# An antibody Fv against the helical face of YbaQ

A glutamate stands out on the surface of YbaQ, a putative bacterial HTH-type transcriptional regulator. It sits on a helix beside a hydrophobic patch, and the starting antibody surrounds it with arginines, a tyrosine and a like-charged aspartate.

Target sequence: MKSLNIPAVPVHPGRILQEEFLTPLGITQTQLAKHISVPLRRVNEICRGRRSVSPQTAWLLSQAFGTTAQFWLNGQITYDLAVAKQENRIYDVGPIVKSTG

Starting design: VH: QVQLVQSGAEVKKPGSSVKVSCKASGYTDSDPLVNWVRQAPGQGLEYLGIISFAIGKTNYNEKFKGRVTITADKSTSTAYMELSSLRSEDTAVYYCARDVFSNYSLLVGKVVWGQGTMVTVSS VL: DVVMTQSPLSLPVTLGQPASISCRSSQSDLDDDGNVFFYWFQQRPGQSPRRLIYQTSKRASGVPDRFSGSGSGTDFTLKISRVEAEDVGVYYCMQTTPGSRTFGQGTKLEIK

The two are predicted to dock like this:
């Protein structure tokens, strides 16, 4: 069984969208926004890491680039967990159910 | 596991063209982005261009614009790079490379490289 | 055209000692937050390259924590805190700009 590795430094899925998809392919944020019929501001904020990728946006991106929707949402989940951990708010709470073994 | 297998070495005359293939096996889902890079003997890496299999979008290093054509065949998971008007300075190992977005988040995809294809341009 | 300049081009290092490789871009392609994302690649003798660092400072999967990347603007650095025999090879920086990717000329790391 594969463990979930939460990186110490969070990486927003919008940074991957910009750096690994848009920029290398020569696709502008405006072109993407028009293609998926969303406001440019939403694409810009996602790419800057200031807006989460919602499930609806994940489906749109999956169609635009031929990925799964889960690809984008898993990136968002990992980012959110990494941010929570980085904020030094990892709470040391024990299991709610104790075994008398 | 994802493997990229490239076509074999080629010897070409100046002025001709070469077409190198790059076939993925073991991992064929989503939209793999395929990059092409070359390395002349004893030299560094030089970027040629990229293609998205799912949408067919390409983008080329301007140095090679007009001479390089990158295509893809989704049914066979194979990318192609064709370089025309060959010169002796095009002698190099040509690599394909694909981002493999692993089973943990897209944050740390491995880049898988093909074994390389030696192209020698000589008269 | 973007030019990526690495220094040194040859880096002999004693086992267990630190190593540092610099990369300078001729152009800063900053995003709205002032970030320029650099990559570092390693090519061991006789092998294809592999990615070490993405987004300037983030280690790729399976890369030991002795590797670290840093930098901003046009100046970037790869550091190896303690060089091991398996680190022999050529190291390349790379920058992604709109519509292109540009590699540095490479730094050959050797054990002396």
């Amino acid at each position: 069984m594969k463990s979930l590795n939460i990186p110490a430094v969070p990486v927003h899925p919008g940074r991957i969208l910009q750096e690994e998809f848009l920029t290398p392919l020569g696709i502008t944020q405006t072109q993407l926004a028009k293609h998926i019929s969303v406001p440019l501001r939403r694409v810009n904020e996602i790419c800057r890491g200031r807006r989460s990728v919602s499930p609806q946006t994940a489906w749109l991106l999956s169609q635009a680039f031929g990925t799964t929707a889960q690809f984008w949402l898993n990136g968002q989940i990992t980012y959110d967990l990494a941010v929570a951990k980085q904020e030094n708010r990892i709470y040391d709470v024990g299991p709610i159910v104790k075994s008398t073994g | 596991q994802v493997q990229l297998v490239q076509s074999g070495a080629e010897v070409k005359k100046p002025g001709s063209s070469v077409k190198v293939s790059c076939k993925a096996s073991g991992y064929t889902d989503s939209d793999p982005l395929v990059n092409w890079v070359r390395q002349a003997p004893g030299q560094g890496l030089e970027y040629l261009g990229i293609i998205s299999f799912a949408i067919g979008k390409t983008n080329y290093n301007e140095k090679f614009k007009g001479r390089v054509t990158i295509t893809a065949d989704k049914s066979t998971s194979t990318a192609y790079m064709e370089l025309s008007s060959l010169r002796s300075e095009d002698t190099a190992v040509y690599y394909c490379a694909r981002d493999v977005f692993s089973n943990y988040s897209l944050l740390v995809g491995k880049v898988v490289w093909g074994q390389g294809t030696m192209v020698t341009v000589s008269s | 055209d973007v030019v990526m300049t690495q220094s040194p081009l040859s880096l002999p290092v004693t086992l267990g000692q630190p190593a540092s490789i610099s990369c300078r871009s001729s152009q800063s392609d900053l995003d709205d937050d002032g970030n320029v994302f650099f990559y570092w690649f390693q090519q061991r003798p006789g092998q294809s390259p592999r990615r070490l660092i993405y987004q300037t400072s983030k280690r790729a999967s399976g890369v030991p924590d002795r590797f670290s990347g840093s930098g901003s603007g046009t100046d970037f650095t790869l550091k190896i805190s303690r060089v091991e025999a398996e680190d022999v090879g050529v190291y390349y920086c790379m920058q992604t700009t709109p519509g292109s990717r540009t590699f540095g000329q490479g730094t050959k790391l050797e054990i002396k």

All structures and outcomes here are computed rather than measured, with each change judged from the predicted interface. Numbering runs sequentially along each chain. Binder residues carry VH or VL, and all others belong to the target. Each variant is built on and compared with the current lead, initially the starting design.

## Around the acidic helix

VH L107S + VL R101Q alters a CDR-H3 leucine resting on V11 and a CDR-L3 arginine that lies against P24 and forms a salt bridge with that glutamate, E20. The variant ranks worse. The serine has no steady contact, the glutamine hydrogen-bonds to the P24 backbone, and CDR-L1 loses salt bridges to R15 and R50. Lost charge pairing may be responsible, though lost packing could contribute.

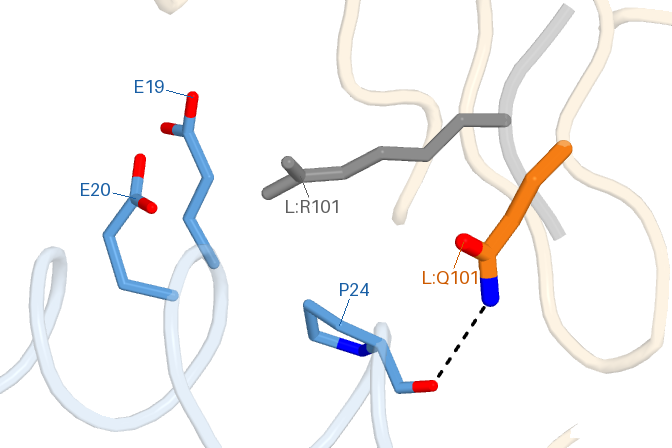
VL R101Q near E19, E20 and P24, with the old side chain gray, the new one orange and target residues blue. Dashes in these pictures mark polar contacts in a single prediction; the text counts only contacts that most of the models share.

In VH L33Y + VH T58L, the original leucine touches F21 and L25, while the threonine grazes L25. Predicted binding is weaker. The tyrosine hydrogen-bonds to E20, and VH L58 finds no lasting partner. Possibly the polar bonds fail to repay the loss of hydrophobic contact.

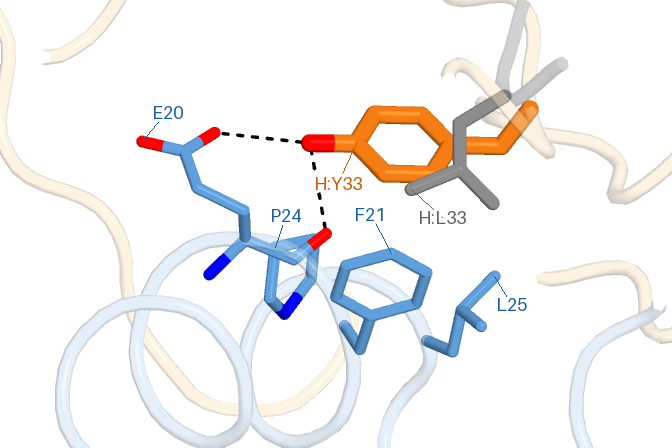
VH L33Y beside E20, F21, P24 and L25.

## The light-chain rim

VL D32L + VL G99F replaces an aspartate paired with R48 and a glycine bonded backbone to backbone with T23. The pair is predicted to be neutral. Neither new residue holds a contact, but VL N35 and VL F37 now reach Q18, which may compensate.

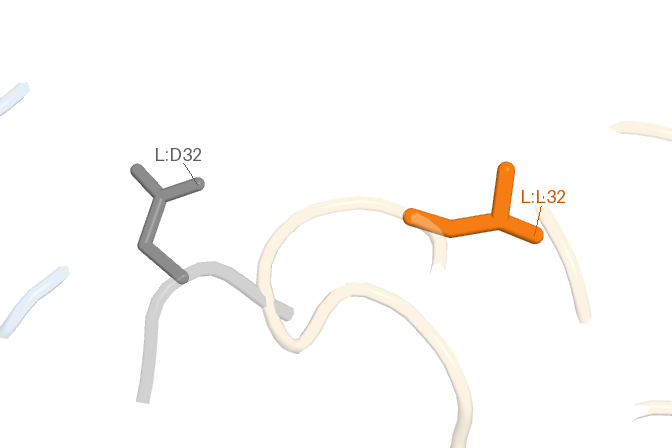
VL D32L, with the old binder laid onto the new pose and no target residue near enough to draw.

VL F37Y + VL K58N changes a ring lying against R15 and E19 and a lysine touching V11. The ranking hardly moves. The tyrosine keeps the packing and adds a hydrogen bond to R15, while the asparagine only brushes V9 and V11. Small gains and losses may cancel.

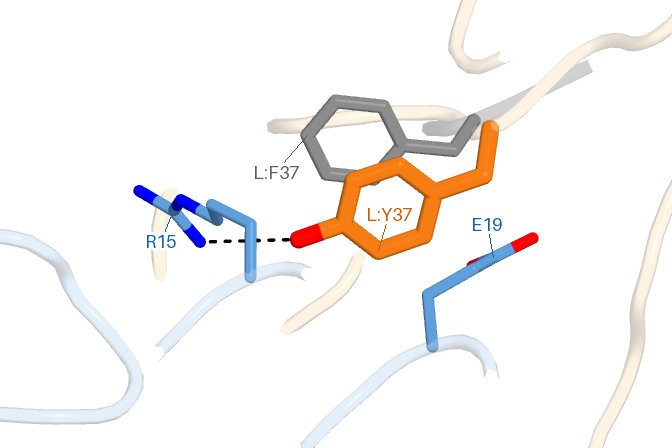
VL F37Y with R15 and E19.

## Heavy-chain loops and their light-chain neighbours

VH F101L + VH L106Y concerns CDR-H3 residues that both touch I16 and F71, the leucine also meeting P13 and G75. Predicted binding is about the same. VH L101 retains F71 and VH Y106 covers I16, F71 and G75, suggesting that this surface accepts different hydrophobic shapes.

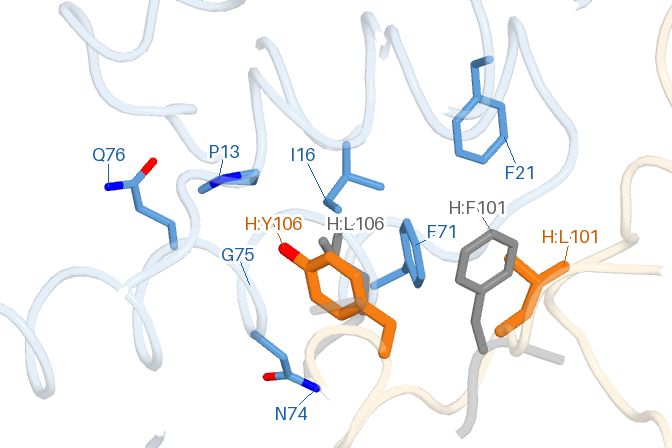
VH F101L + VH L106Y among P13, I16, F71 and G75.

VH D31L + VH N59T swaps an aspartate whose backbone bonds to G66 and an asparagine that bonds to the P24 backbone and touches L25. This variant ranks level with the current lead. The G66 bond disappears, but threonine, also small and polar, reproduces the asparagine's contacts, probably explaining why it is tolerated.

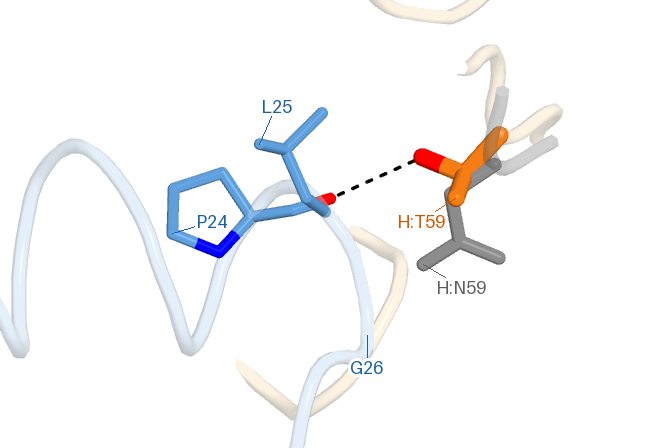
VH N59T next to P24, L25 and G26.

With VL D31S + VL F37Y, the residues replaced are a salt-bridge partner of R15 and the ring on R15 and E19. The predicted effect is neutral. The serine hydrogen-bonds to T23, the tyrosine lies on Q18 and E19, and VL D32 reaches Q29. CDR-L1 seems able to find alternative partners.

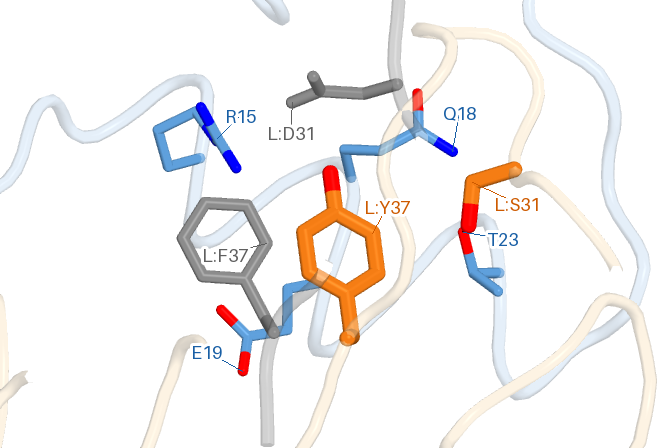
VL D31S + VL F37Y with R15, Q18, E19 and T23.

VH L106G + VL F37V shrinks the leucine on P13, I16, F71 and G75, along with the ring on R15 and E19. The variant ranks much as the current lead does. The glycine merely skims T78, and the valine keeps only E19. The contacts do not explain why losing so much packing costs so little.

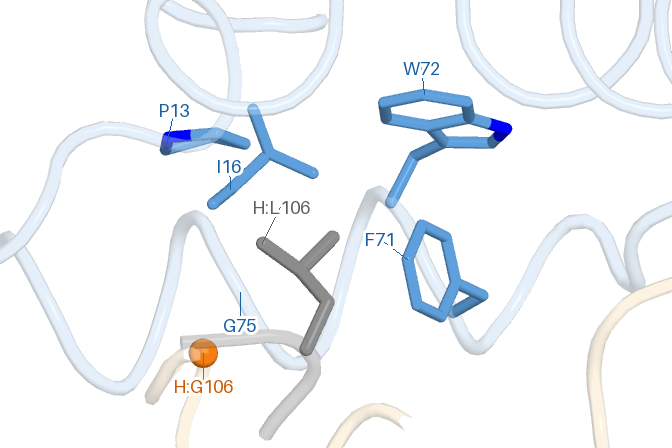
VH L106G near P13, I16, F71 and G75.

VH L33K + VL Y54H replaces the leucine on F21 and L25 and a framework tyrosine at the edge of V11. Predicted stability is essentially unchanged. The histidine stays peripheral, while the lysine keeps both hydrophobic partners and bonds to the E20 backbone. Its long aliphatic stem may mimic leucine in a way tyrosine does not.

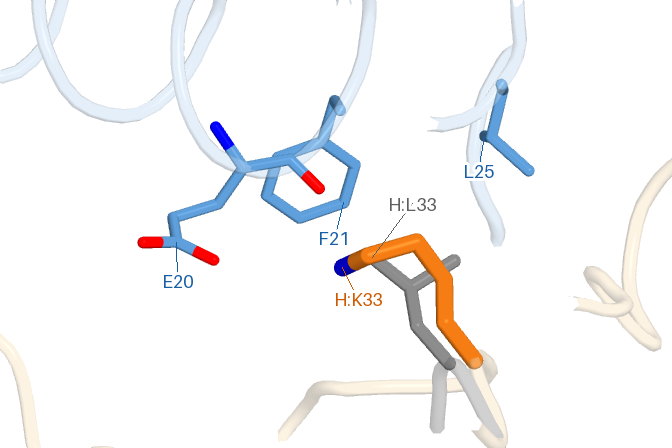
VH L33K beside E20, F21 and L25.

VH N103T + VL D32Y changes an asparagine with no steady contact and the aspartate paired with R48. Together they are predicted to be neutral. The threonine just reaches N74. The tyrosine lies against N44 and R48 and hydrogen-bonds to N44, perhaps standing in for the salt bridge.

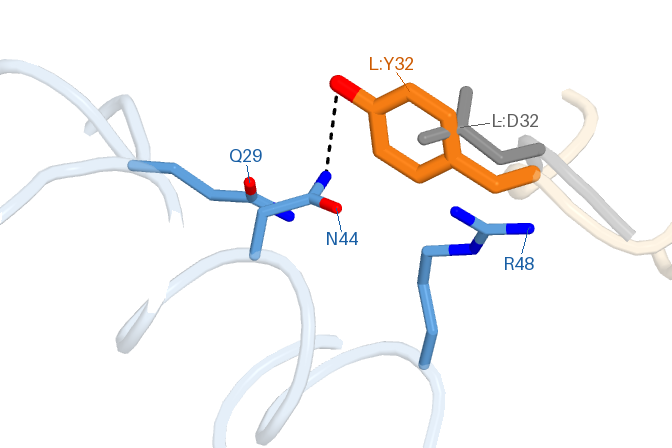
VL D32Y with Q29, N44 and R48.

## The acidic helix and adjoining hydrophobic surface

In VH S52L + VL T96N, the CDR-H2 serine starts against L25 and the CDR-L3 threonine against T23 and P24. The variant ranks better and becomes the current lead. The leucine spans L25 and F65, and the asparagine hydrogen-bonds to the E19 backbone. Added hydrophobic burial and a backbone anchor are both plausible causes, and their effects cannot be separated.

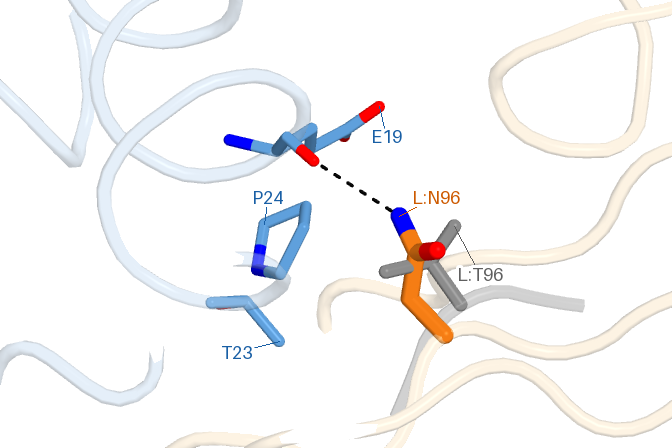
VL T96N near E19, T23 and P24.

VH S105M + VL V36R alters a serine now loosely touching N5, P7 and T78, and a valine without a steady partner. Predicted binding holds level. The methionine settles against P13, F71 and G75, while the arginine makes no lasting contact. Extra packing here appears to offer little.

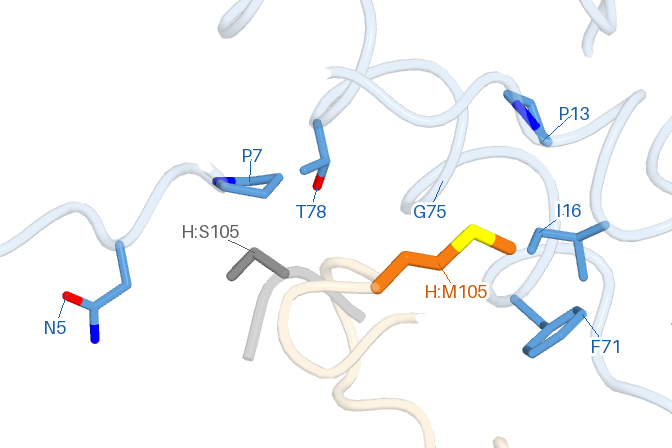
VH S105M among N5, P7, P13, F71, G75 and T78.

VL N96T + VL R101Q reverts the asparagine bonded to the E19 backbone and replaces the arginine on E20 and P24. The combination is predicted to be deleterious. The threonine returns to T23 and P24, the glutamine scarcely reaches P24, and VL Y39 loses its bond to E20. A looser polar hold on the helix is the likely cause.

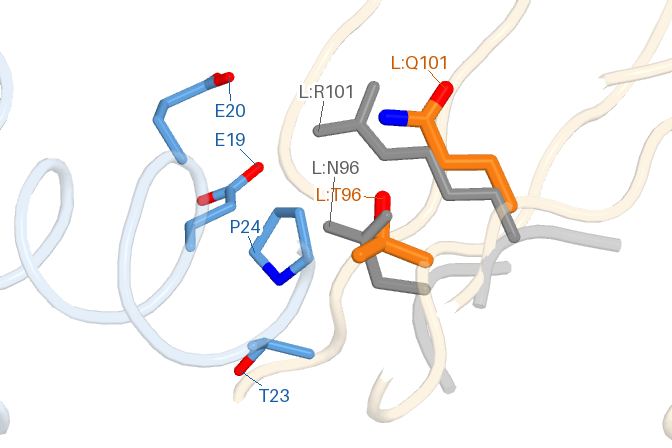
VL N96T + VL R101Q with E19, E20, T23 and P24.

VL F37Y + VL N96D modifies the ring now on R15, Q18 and E19, and the same backbone-bonded asparagine. This variant ranks far worse. The tyrosine keeps Q18 and E19, but the aspartate makes only glancing contacts. The VL Y39 bond to E20, VL G99 bond to T23 and VL D33 bridge to R48 also vanish.

Because VL F37Y appears in neutral variants, suspicion falls on the aspartate. Its side chain cannot donate a hydrogen bond to a backbone carbonyl, and it brings negative charge close to E19 and E20.

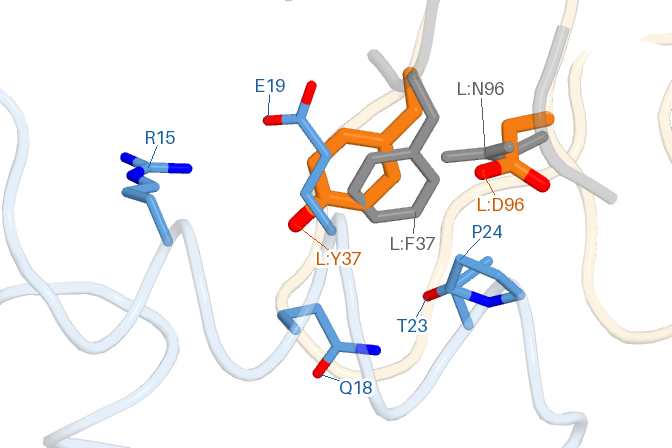
VL F37Y + VL N96D near R15, Q18, E19, T23 and P24.

## The F71 surface and the flanks

VH P32F + VH I55V changes a CDR-H1 proline on F21 and T67 and a CDR-H2 isoleucine grazing A64 and G66. The pair is predicted to stabilize the complex and is carried into the current lead. The phenylalanine lies against T67 and F71, while the valine remains marginal. Aromatic packing is the likelier contributor, though it is not isolated. The gain comes despite losing the VL R51 salt bridge to E20.

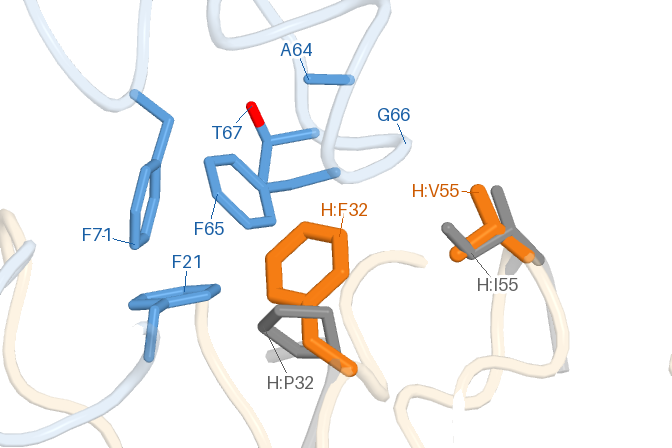
VH P32F + VH I55V with F21, A64, F65, G66, T67 and F71.

VL N35F + VL P98L replaces an asparagine with a backbone hydrogen bond to R15 and a proline just brushing T23. The ranking is about the same. The pose shifts, placing the phenylalanine on Q18, C47 and R48 and the leucine on G26, I27 and T28. This packing may offset the loss of the VL Y39 and VL R101 bonds to E20.

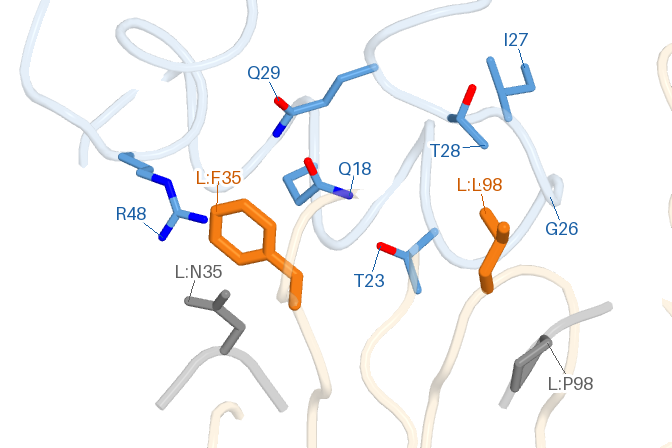
VL N35F + VL P98L near Q18, T23, G26, I27, T28 and R48, with the old binder laid onto the new pose.

VH L106P + VL F37Y acts on a leucine that now rests on T78 and a ring now on V11 and E19. Predicted binding is little changed. The proline meets F71, N74 and G75, and the tyrosine meets R15 and E19, consistent with both positions being permissive.

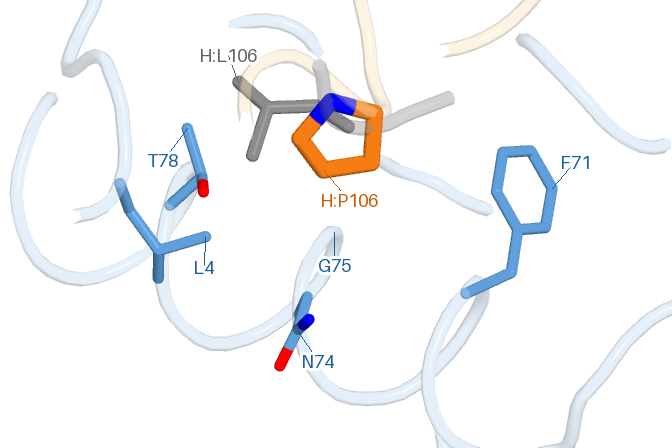
VH L106P beside F71, N74, G75 and T78.

## The whole interface

The best design carries VH P32F + VH S52L + VH I55V + VL T96N. It ranks far better than the start, and its interface is predicted with confidence.

Final design: VH: QVQLVQSGAEVKKPGSSVKVSCKASGYTDSDFLVNWVRQAPGQGLEYLGIILFAVGKTNYNEKFKGRVTITADKSTSTAYMELSSLRSEDTAVYYCARDVFSNYSLLVGKVVWGQGTMVTVSS VL: DVVMTQSPLSLPVTLGQPASISCRSSQSDLDDDGNVFFYWFQQRPGQSPRRLIYQTSKRASGVPDRFSGSGSGTDFTLKISRVEAEDVGVYYCMQNTPGSRTFGQGTKLEIK

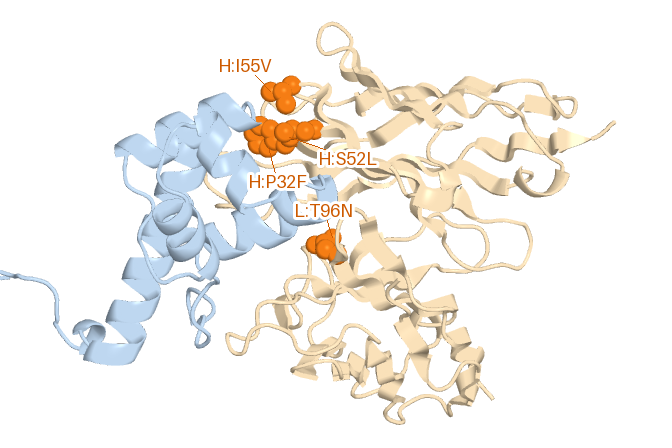
The final complex, with the target pale blue, the binder pale orange and side chains that differ from the start as orange spheres.

On the heavy chain, the predictions favor hydrophobic coverage: an aromatic ring at VH 32 against T67 and F71, leucine at VH 52 across L25 and F65, and an aliphatic stretch at VH 33 against L25. A small polar residue at VH 59 holds the P24 backbone.

Along the acidic helix, they favor hydrogen-bond donors and positive charge: asparagine at VL 96 for the E19 backbone, with VL R101 and VL Y39 facing E20. VH 106, VL 32 and VL 37 accept varied side chains without a clear predicted gain.

Although every change is tested in a pair, the predictions argue against tyrosine at VH 33, glutamine at VL 101 and, most strongly, an acidic residue at VL 96.